Biochemist: How does a binder grip a surface that mixes greasy side chains, bare glycines and long, positively charged residues? It has to cover the nonpolar parts without stranding the charges.

Structural biologist: That is the problem on this largely helical face of a YigZ family protein from Candidatus Marinimicrobia, and our binder is a nanobody. Every structure and outcome here is computed by prediction, and none is measured in an assay.

Biochemist: Residues are numbered sequentially along each chain, without an antibody scheme.

The target is: MSEVDTFLTIKGDASSLLKGKGSKFIGYISPVQNEQEAKMKLDTVKKKYHDATHNCWAFRVGQGDNIKGLSGDDGEPSGSAGAPMLSVITGADLTNLIVVVTRYFGGTKLGVGGLIRAYGGCVKLLIENATVIEQTITADVTLLVDYPLLSNVLRAASRFKAEVRQDHEEGKALVTVSVRLSEVDKFRSEIVDATGGSVLFR

The starting nanobody is: QVQLVESGGGLVQAGGSLRLSCAASGSSFSFDLMGWYRQAPGKQRDFLAVIHGSTVLKYADSVKGRFTISRDNAKNTAYLQMNSLKVEDTAVYYCAAFNFIDLDDDYWGQGTQVTVSS

Predicted starting complex, target first:
């Protein structure tokens, strides 16, 4: 049984522009790794467009059961901006990104349906302009092993094409291996076999 | 050519329920958004609810808790379940469909009458 160990995100920034009934909607999409980074990028956009009527936003970060999605309407009617923006991101199955849509009011009201359409549409264009990429989810396996067995551990890690970090602890090798999430159990079994059980998992 | 056809309207007593349907014809064409609006005599057309895919985005405050929008994307059909109906709910109910990118392409049904009697 394998579990999903990849996710879709974006590479680099992109922008979009929608106009409707005199209003201008400027879209911005950017990769972020966590909520703190998303808030920092949001603040940057708000400073750039400090004279705008609204700077509405949505982000999704994390993977699997740890996905967190949040959005904000920044003075638009509740649910008319952030929610449609987040819904478009979710529908595209994207994570680790923030979108910001900046509105300059043009004197004609769009109504709730018109706002939902414009904010969601601006994000849909952002995704079409962005470069979507797939990334692998990994987990760290940390273990302690006697130095005569270190080469066996490194050979096993190489068979899994895993990144390795080495350190020392009380005369033994402290090894951290970044393994694809779906292969962690198989990797742990391989290490036990390769060391004859002479390993301590941390 | 895309057409939206509403059904399920009629006369109902206050406190009763009705379920409206909106079928989009024109083969397998799919919309980003489907929604419901209503217009009482002498009043402007009012927003009620809108759904994106399977996600409800918003209900109007006047119907929140009483009305439920849903969508069967395979049938290209939207529904409005209306419970606890009030005389004030009497109106012509319109289905609408929109795509995000084509802001000028609005699709509207011809409407179905809902009359709530006391």
């Amino acid at each position: 049984m394998s579990e999903v160990d990849t996710f879709l995100t974006i590479k680099g920034d992109a922008s979009s522009l929608l106009k409707g009934k005199g209003s201008k909607f400027i879209g911005y999409i950017s990769p972020v790794q966590n909520e703190q980074e998303a808030k920092m990028k949001l603040d940057t956009v708000k400073k750039k467009y400090h004279d705008a009527t609204h700077n509405c936003w949505a982000f999704r970060v994390g993977q699997g059961d740890n996905i967190k999605g949040l959005s904000g309407d920044d003075g638009e009617p509740s649910g008319s901006a952030g929610a449609p923006m987040l819904s478009v991101i979710t529908g595209a199955d994207l994570t680790n990104l923030i979108v910001v849509v900046t509105r300059y009011f043009g004197g004609t009201k769009l109504g709730v349906g018109g706002l939902i359409r414009a904010y969601g549409g601006c994000v849909k264009l952002l995704i079409e302009n962005a470069t979507v990429i797939e990334q692998t989810i990994t987990a760290d396996v940390t273990l302690l092993v006697d130095y005569p067995l270190l080469s066996n551990v490194l050979r096993a890690a190489s068979r899994f094409k895993a990144e390795v970090r080495q350190d020392h602890e009380e005369g033994k090798a402290l090894v951290t291996v970044s393994v694809r999430l779906s292969e962690v159990d198989k990797f742990r079994s391989e290490i036990v076999d390769a060391t004859g059980g002479s390993v301590l998992f941390r | 050519q895309v057409q939206l056809v509403e059904s399920g309207g009629g006369l109902v007593q206050a406190g009763g329920s009705l379920r409206l349907s909106c079928a989009a014809s024109g083969s397998s064409f799919s919309f980003d958004l489907m929604g419901w609006y209503r217009q009482a005599p002498g009043k402007q057309r009012d927003f009620l609810a809108v759904i994106h895919g399977s996600t409800v985005l918003k209900y109007a405050d006047s119907v929140k808790g009483r009305f439920t929008i849903s969508r069967d994307n395979a049938k290209n059909t939207a529904y409005l379940q209306m419970n606890s109906l009030k005389v004030e709910d009497t109106a012509v109910y319109y289905c609408a469909a929109f795509n995000f990118i084509d802001l000028d392409d609005d699709y509207w049904g011809q409407g179905t009458q809902v009359t709530v009697s006391s």

Each variant is compared with the parent sequence, meaning the best design so far. What does G53L do in CDR2?

Structural biologist: Predicted binding is about the same, so the parent sequence stays. Neither glycine nor leucine keeps a lasting contact with the target, so the added bulk seems to have nothing to bury against.

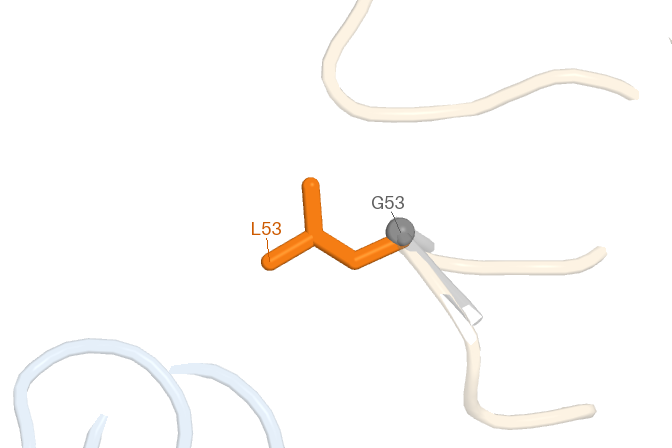
G53L, with no target residue near enough to draw; close-ups show old side chains in gray, new ones in orange and target residues in blue. These views use one predicted model apiece and draw its polar contacts as dashes; a bond that most other predictions lack is treated as absent in the text.

Biochemist: What about L33N in CDR1 with F100N in CDR3?

Structural biologist: That is a large predicted loss, and both are dropped. The binder's Leu33 lies against the target's Ile116 and Arg117, while its Phe100 covers the target's Val88, Arg117, Gly120, Gly121 and Lys124. The variant cannot be placed reliably. Small polar amides probably cover this surface poorly, though either edit could be responsible.

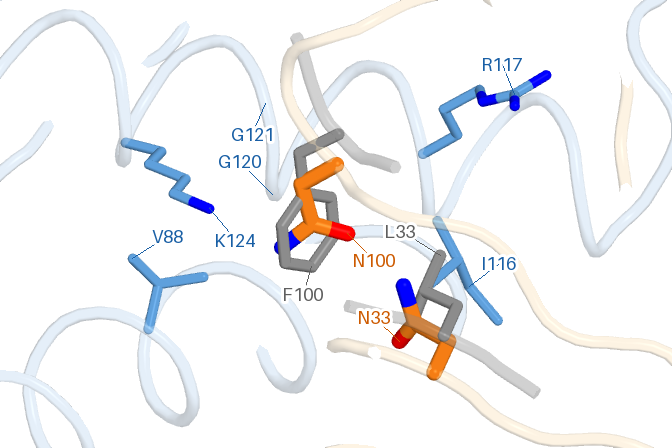
L33N and F100N with the target's Val88, Ile116, Arg117, Gly120, Gly121 and Lys124.

Biochemist: And D102S, in CDR3?

Structural biologist: Predicted binding is weaker, so Asp102 stays. It makes a backbone hydrogen bond to the target's Arg117, and with serine the pose becomes uncertain. A backbone bond alone doesn't explain that; the carboxylate may shape the loop or complement the nearby positive charge.

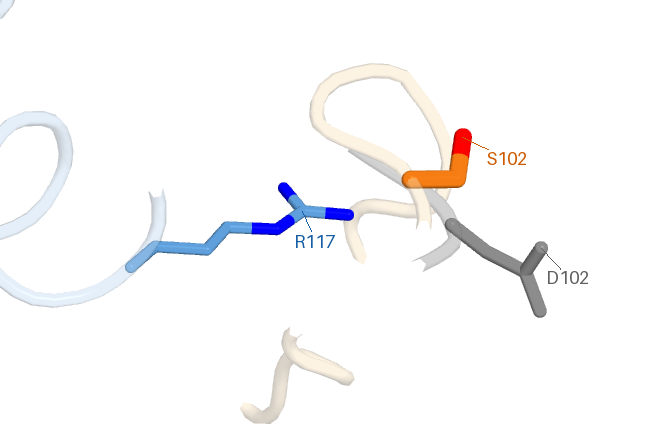
D102S with the target's Arg117.

Biochemist: How does K58R fare in CDR2?

Structural biologist: It is expected to be a much weaker binder and is set aside. The binder's Lys58 hydrogen-bonds to the backbone of the target's Ser78 and rests against Val112 and Ile116. Arginine keeps the charge but yields no trustworthy pose, perhaps because its broad, flat tip cannot fit where lysine's compact amine does.

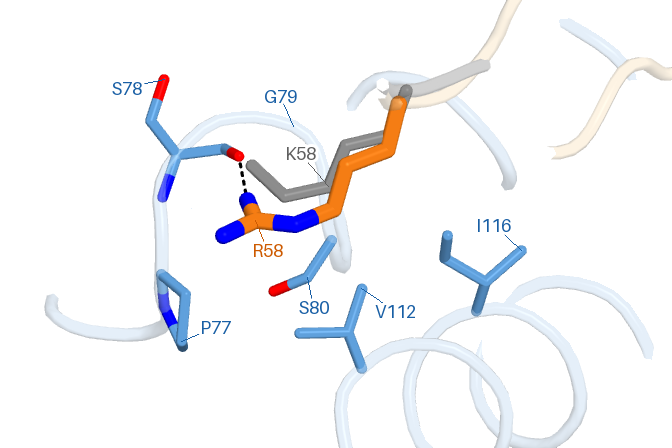
K58R with the target's Ser78, Val112 and Ile116.

Biochemist: What happens with D32G in CDR1?

Structural biologist: Predicted binding is much weaker, and the parent sequence stands. The binder's Asp32 forms a salt bridge with the target's Lys124. Glycine cannot, and it may also loosen the loop, either of which could explain why no dependable pose emerges.

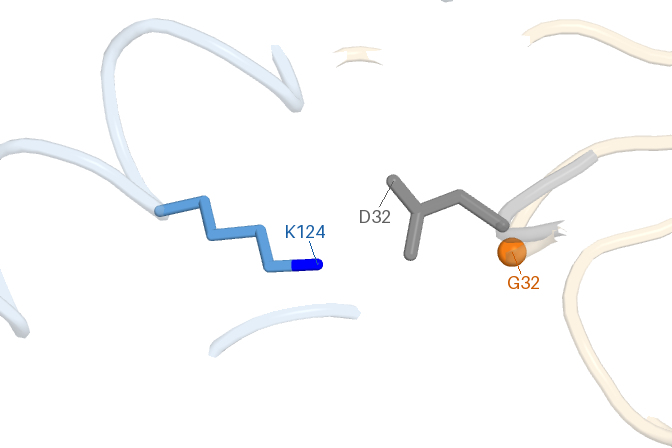
D32G, laid onto the parent sequence's pose, with the target's Lys124.

Biochemist: Take F98Q and F100Y together, both in CDR3.

Structural biologist: The pair brings a large predicted loss and is discarded. The binder's Phe98 leans on the target's Arg117, and Phe100 spans the patch around Gly120 and Gly121. The variant's placement is unreliable. Both edits put polar groups into hydrophobic contacts, but this pairing cannot separate their effects.

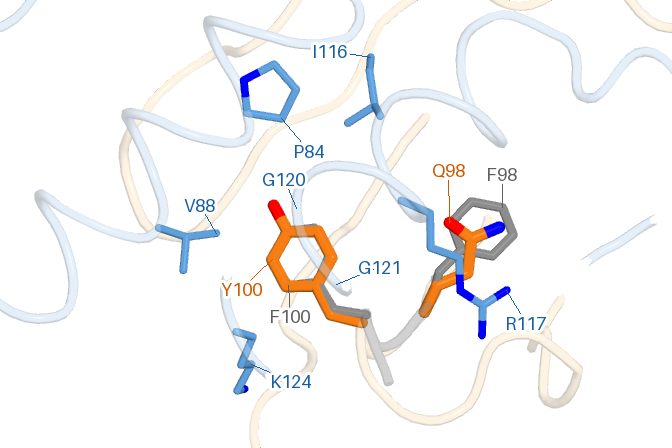
F98Q and F100Y with the target's Val88, Arg117, Gly120, Gly121 and Lys124.

Biochemist: What does D104W do in the same loop?

Structural biologist: It is expected to be a weaker binder, so it isn't kept. The binder's Asp104 only grazes the target's Arg117. Tryptophan reaches the target's Gly20 and Lys21, but the binder's Asn99 loses its backbone hydrogen bond to Arg117. The new contacts may not repay a disturbed loop and a lost negative charge.

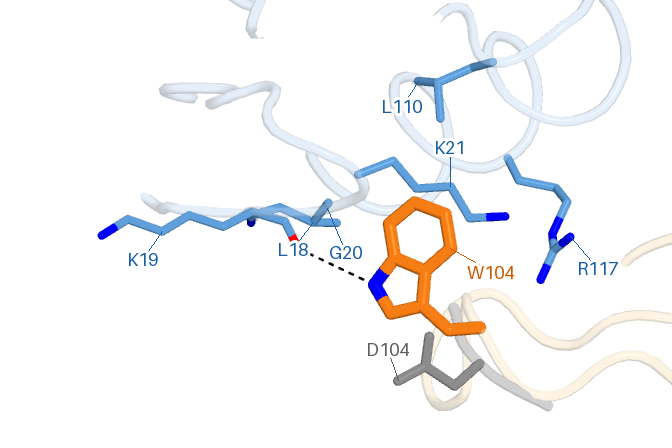
D104W with the target's Gly20, Lys21 and Arg117.

Biochemist: And L103E with D105N, also in CDR3?

Structural biologist: Predicted binding is stronger, and both edits enter the parent sequence. The binder's Leu103 touches the target's Leu18 and Arg117, and both it and Asp105 make backbone hydrogen bonds to Arg117. Afterwards Glu103 simply lies against Arg117, and Asn105 has no persistent contact. Elsewhere, the binder's Leu57 picks up the target's Ala83, while Leu33 leaves Arg117.

Moving a negative charge along the loop may suit the arginine, but the contacts don't explain the gain, and neither edit can be credited alone.

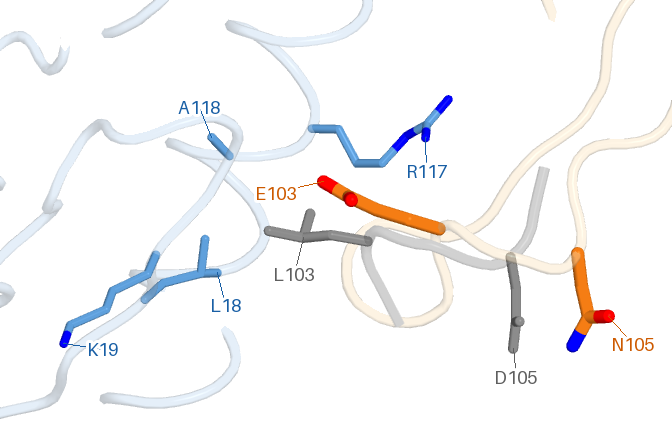
L103E and D105N with the target's Leu18 and Arg117.

Biochemist: What comes of L33V in CDR1?

Structural biologist: A predicted gain, and it is carried forward. Leucine presses against the target's Ile116, whereas valine only brushes it, and the binder's Val50 regains the Ile116 contact it has in the starting design. A shorter nonpolar side chain may let its neighbors settle closer.

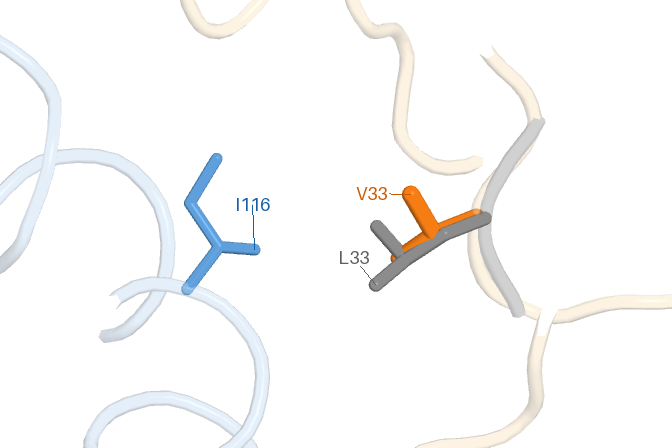
L33V with the target's Ile116.

Biochemist: How about F100Y on its own?

Structural biologist: Predicted binding is far weaker, so phenylalanine stays. In this parent sequence its ring meets the target's Val88, Ile116, Arg117, Gly120, Gly121 and Lys124, and tyrosine leaves the pose unresolved. Glycines let a ring lie close to a helix, so there may be neither room nor a partner for an added hydroxyl.

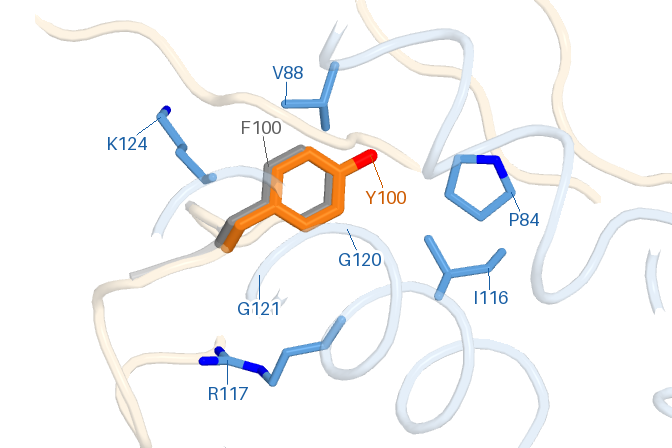
F100Y with the target's Val88, Ile116, Arg117, Gly120, Gly121 and Lys124.

Biochemist: What about D106N in CDR3?

Structural biologist: The predicted loss is large, and aspartate is retained. The salt bridge from the binder's Asp106 to the target's Arg117 becomes a hydrogen bond from a neutral amide. Since the two side chains are nearly the same shape, the charge is probably what matters.

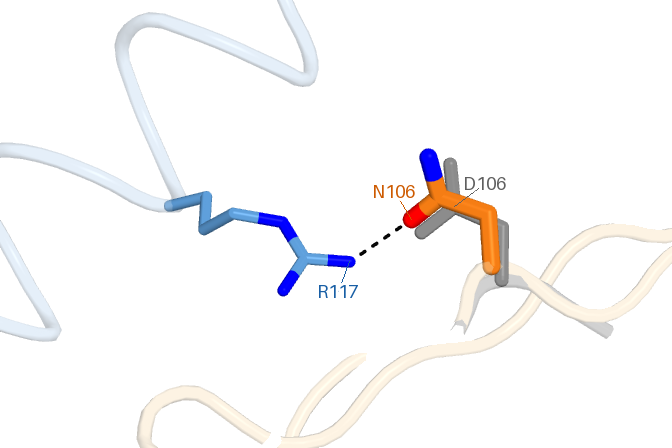
D106N with the target's Arg117.

Biochemist: And V33I in CDR1 combined with L57F in CDR2?

Structural biologist: That variant is expected to be a much weaker binder, and neither edit is kept. The binder's Val33 skims the target's Ile116, while Leu57 nestles against Ala83, Pro84 and Ile116. With both enlarged, no convincing pose appears. Crowding around Ile116 is plausible, but I can't assign it to one edit.

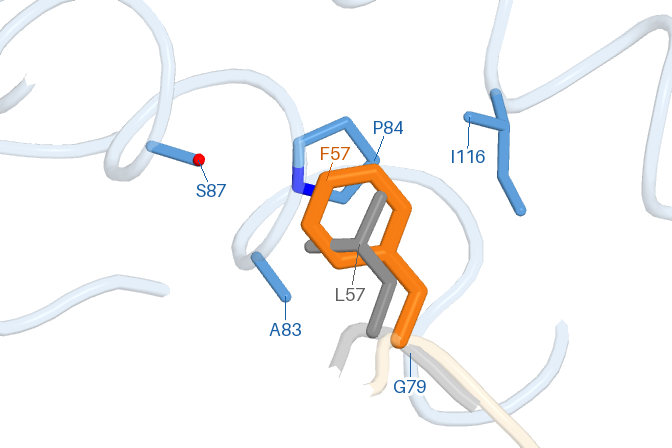
L57F with the target's Ala83, Pro84 and Ile116.

Biochemist: What does I101L do in CDR3?

Structural biologist: Predicted binding is stronger, and this becomes the parent sequence. Isoleucine contacts the target's Lys124 and Leu125; leucine keeps those and adds Leu18 and Gly121. The two are isomers, so branching farther from the backbone probably fits this hydrophobic patch better.

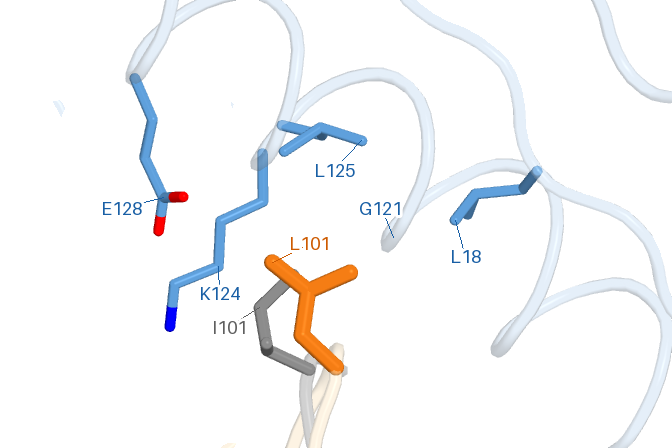
I101L with the target's Leu18, Gly121, Lys124 and Leu125.

Biochemist: How does L57Y fare in CDR2?

Structural biologist: It gives a large predicted loss, so leucine remains. The contacts with the target's Ala83, Pro84 and Ile116 give way to an uncertain pose. As with the variant containing Phe57, an aromatic ring may be too bulky for this spot.

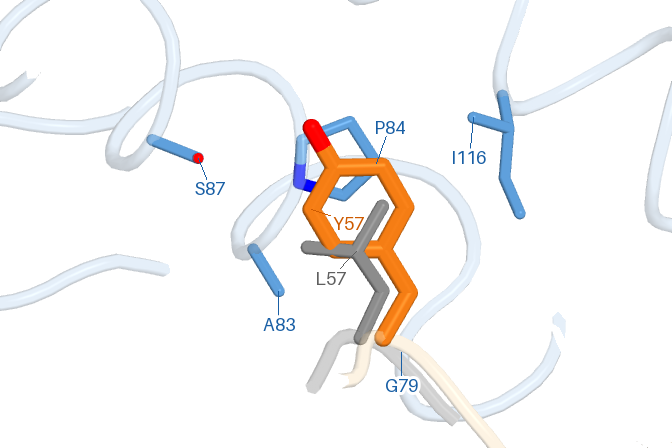
L57Y with the target's Ala83, Pro84 and Ile116.

Biochemist: What about F100Y with D106Q in CDR3?

Structural biologist: Predicted binding is much weaker, and both are dropped. The binder's Tyr100 covers most of phenylalanine's patch but loses the target's Ile116, and Gln106 makes only a glancing contact with Arg117 in place of the salt bridge. Both could contribute, given the separate results for tyrosine at 100 and an amide at 106.

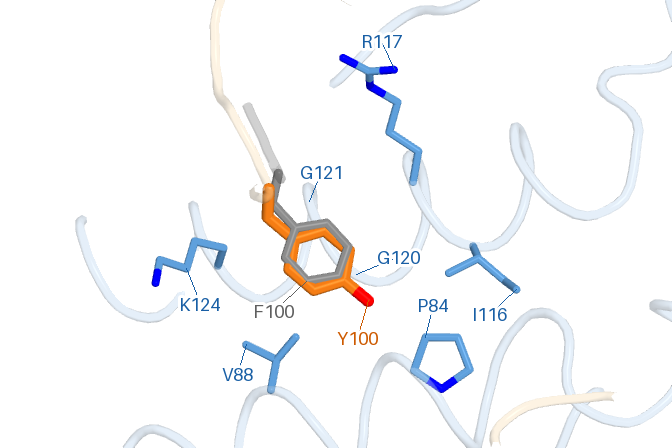
F100Y with the target's Val88, Ile116, Arg117, Gly120, Gly121 and Lys124.

Biochemist: Which design comes out best overall?

Structural biologist: The one carrying L33V, I101L, L103E and D105N. It is expected to be a much stronger binder than the start, and its interface is predicted with confidence.

Its sequence is: QVQLVESGGGLVQAGGSLRLSCAASGSSFSFDVMGWYRQAPGKQRDFLAVIHGSTVLKYADSVKGRFTISRDNAKNTAYLQMNSLKVEDTAVYYCAAFNFLDEDNDYWGQGTQVTVSS

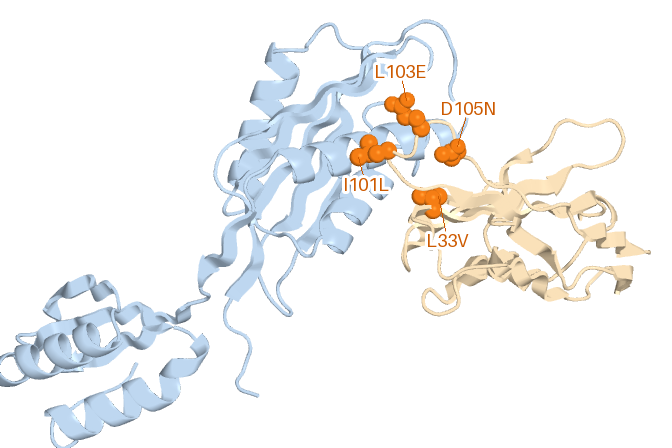
The whole final complex, with the target pale blue, the binder pale orange and side chains that differ from the start as orange spheres.

Biochemist: So what does this target want from a binder?

Structural biologist: The predictions favor a closely fitted hydrophobic center flanked by paired charges. The binder's Phe100 covers the glycine patch, Leu101 reaches the target's Leu18 and Leu125, and Leu57 fits against Ala83, Pro84 and Ile116, with a small valine preferred at binder position 33. The binder's Asp32 and Asp106 pair with the target's Lys124 and Arg117, while Asp102 and Lys58 supply hydrogen bonds. Glu103 and Asn105 are supported only as a pair. The binder's Phe47, Val50, His52, Thr55 and Phe98 also make contact, but none is varied alone.

The predictions argue against removing the acids at binder positions 32, 102 and 106, and against tyrosine at 100, arginine at 58, an aromatic ring at 57 or tryptophan at 104. On this surface, they favor exact shape and charge over added bulk.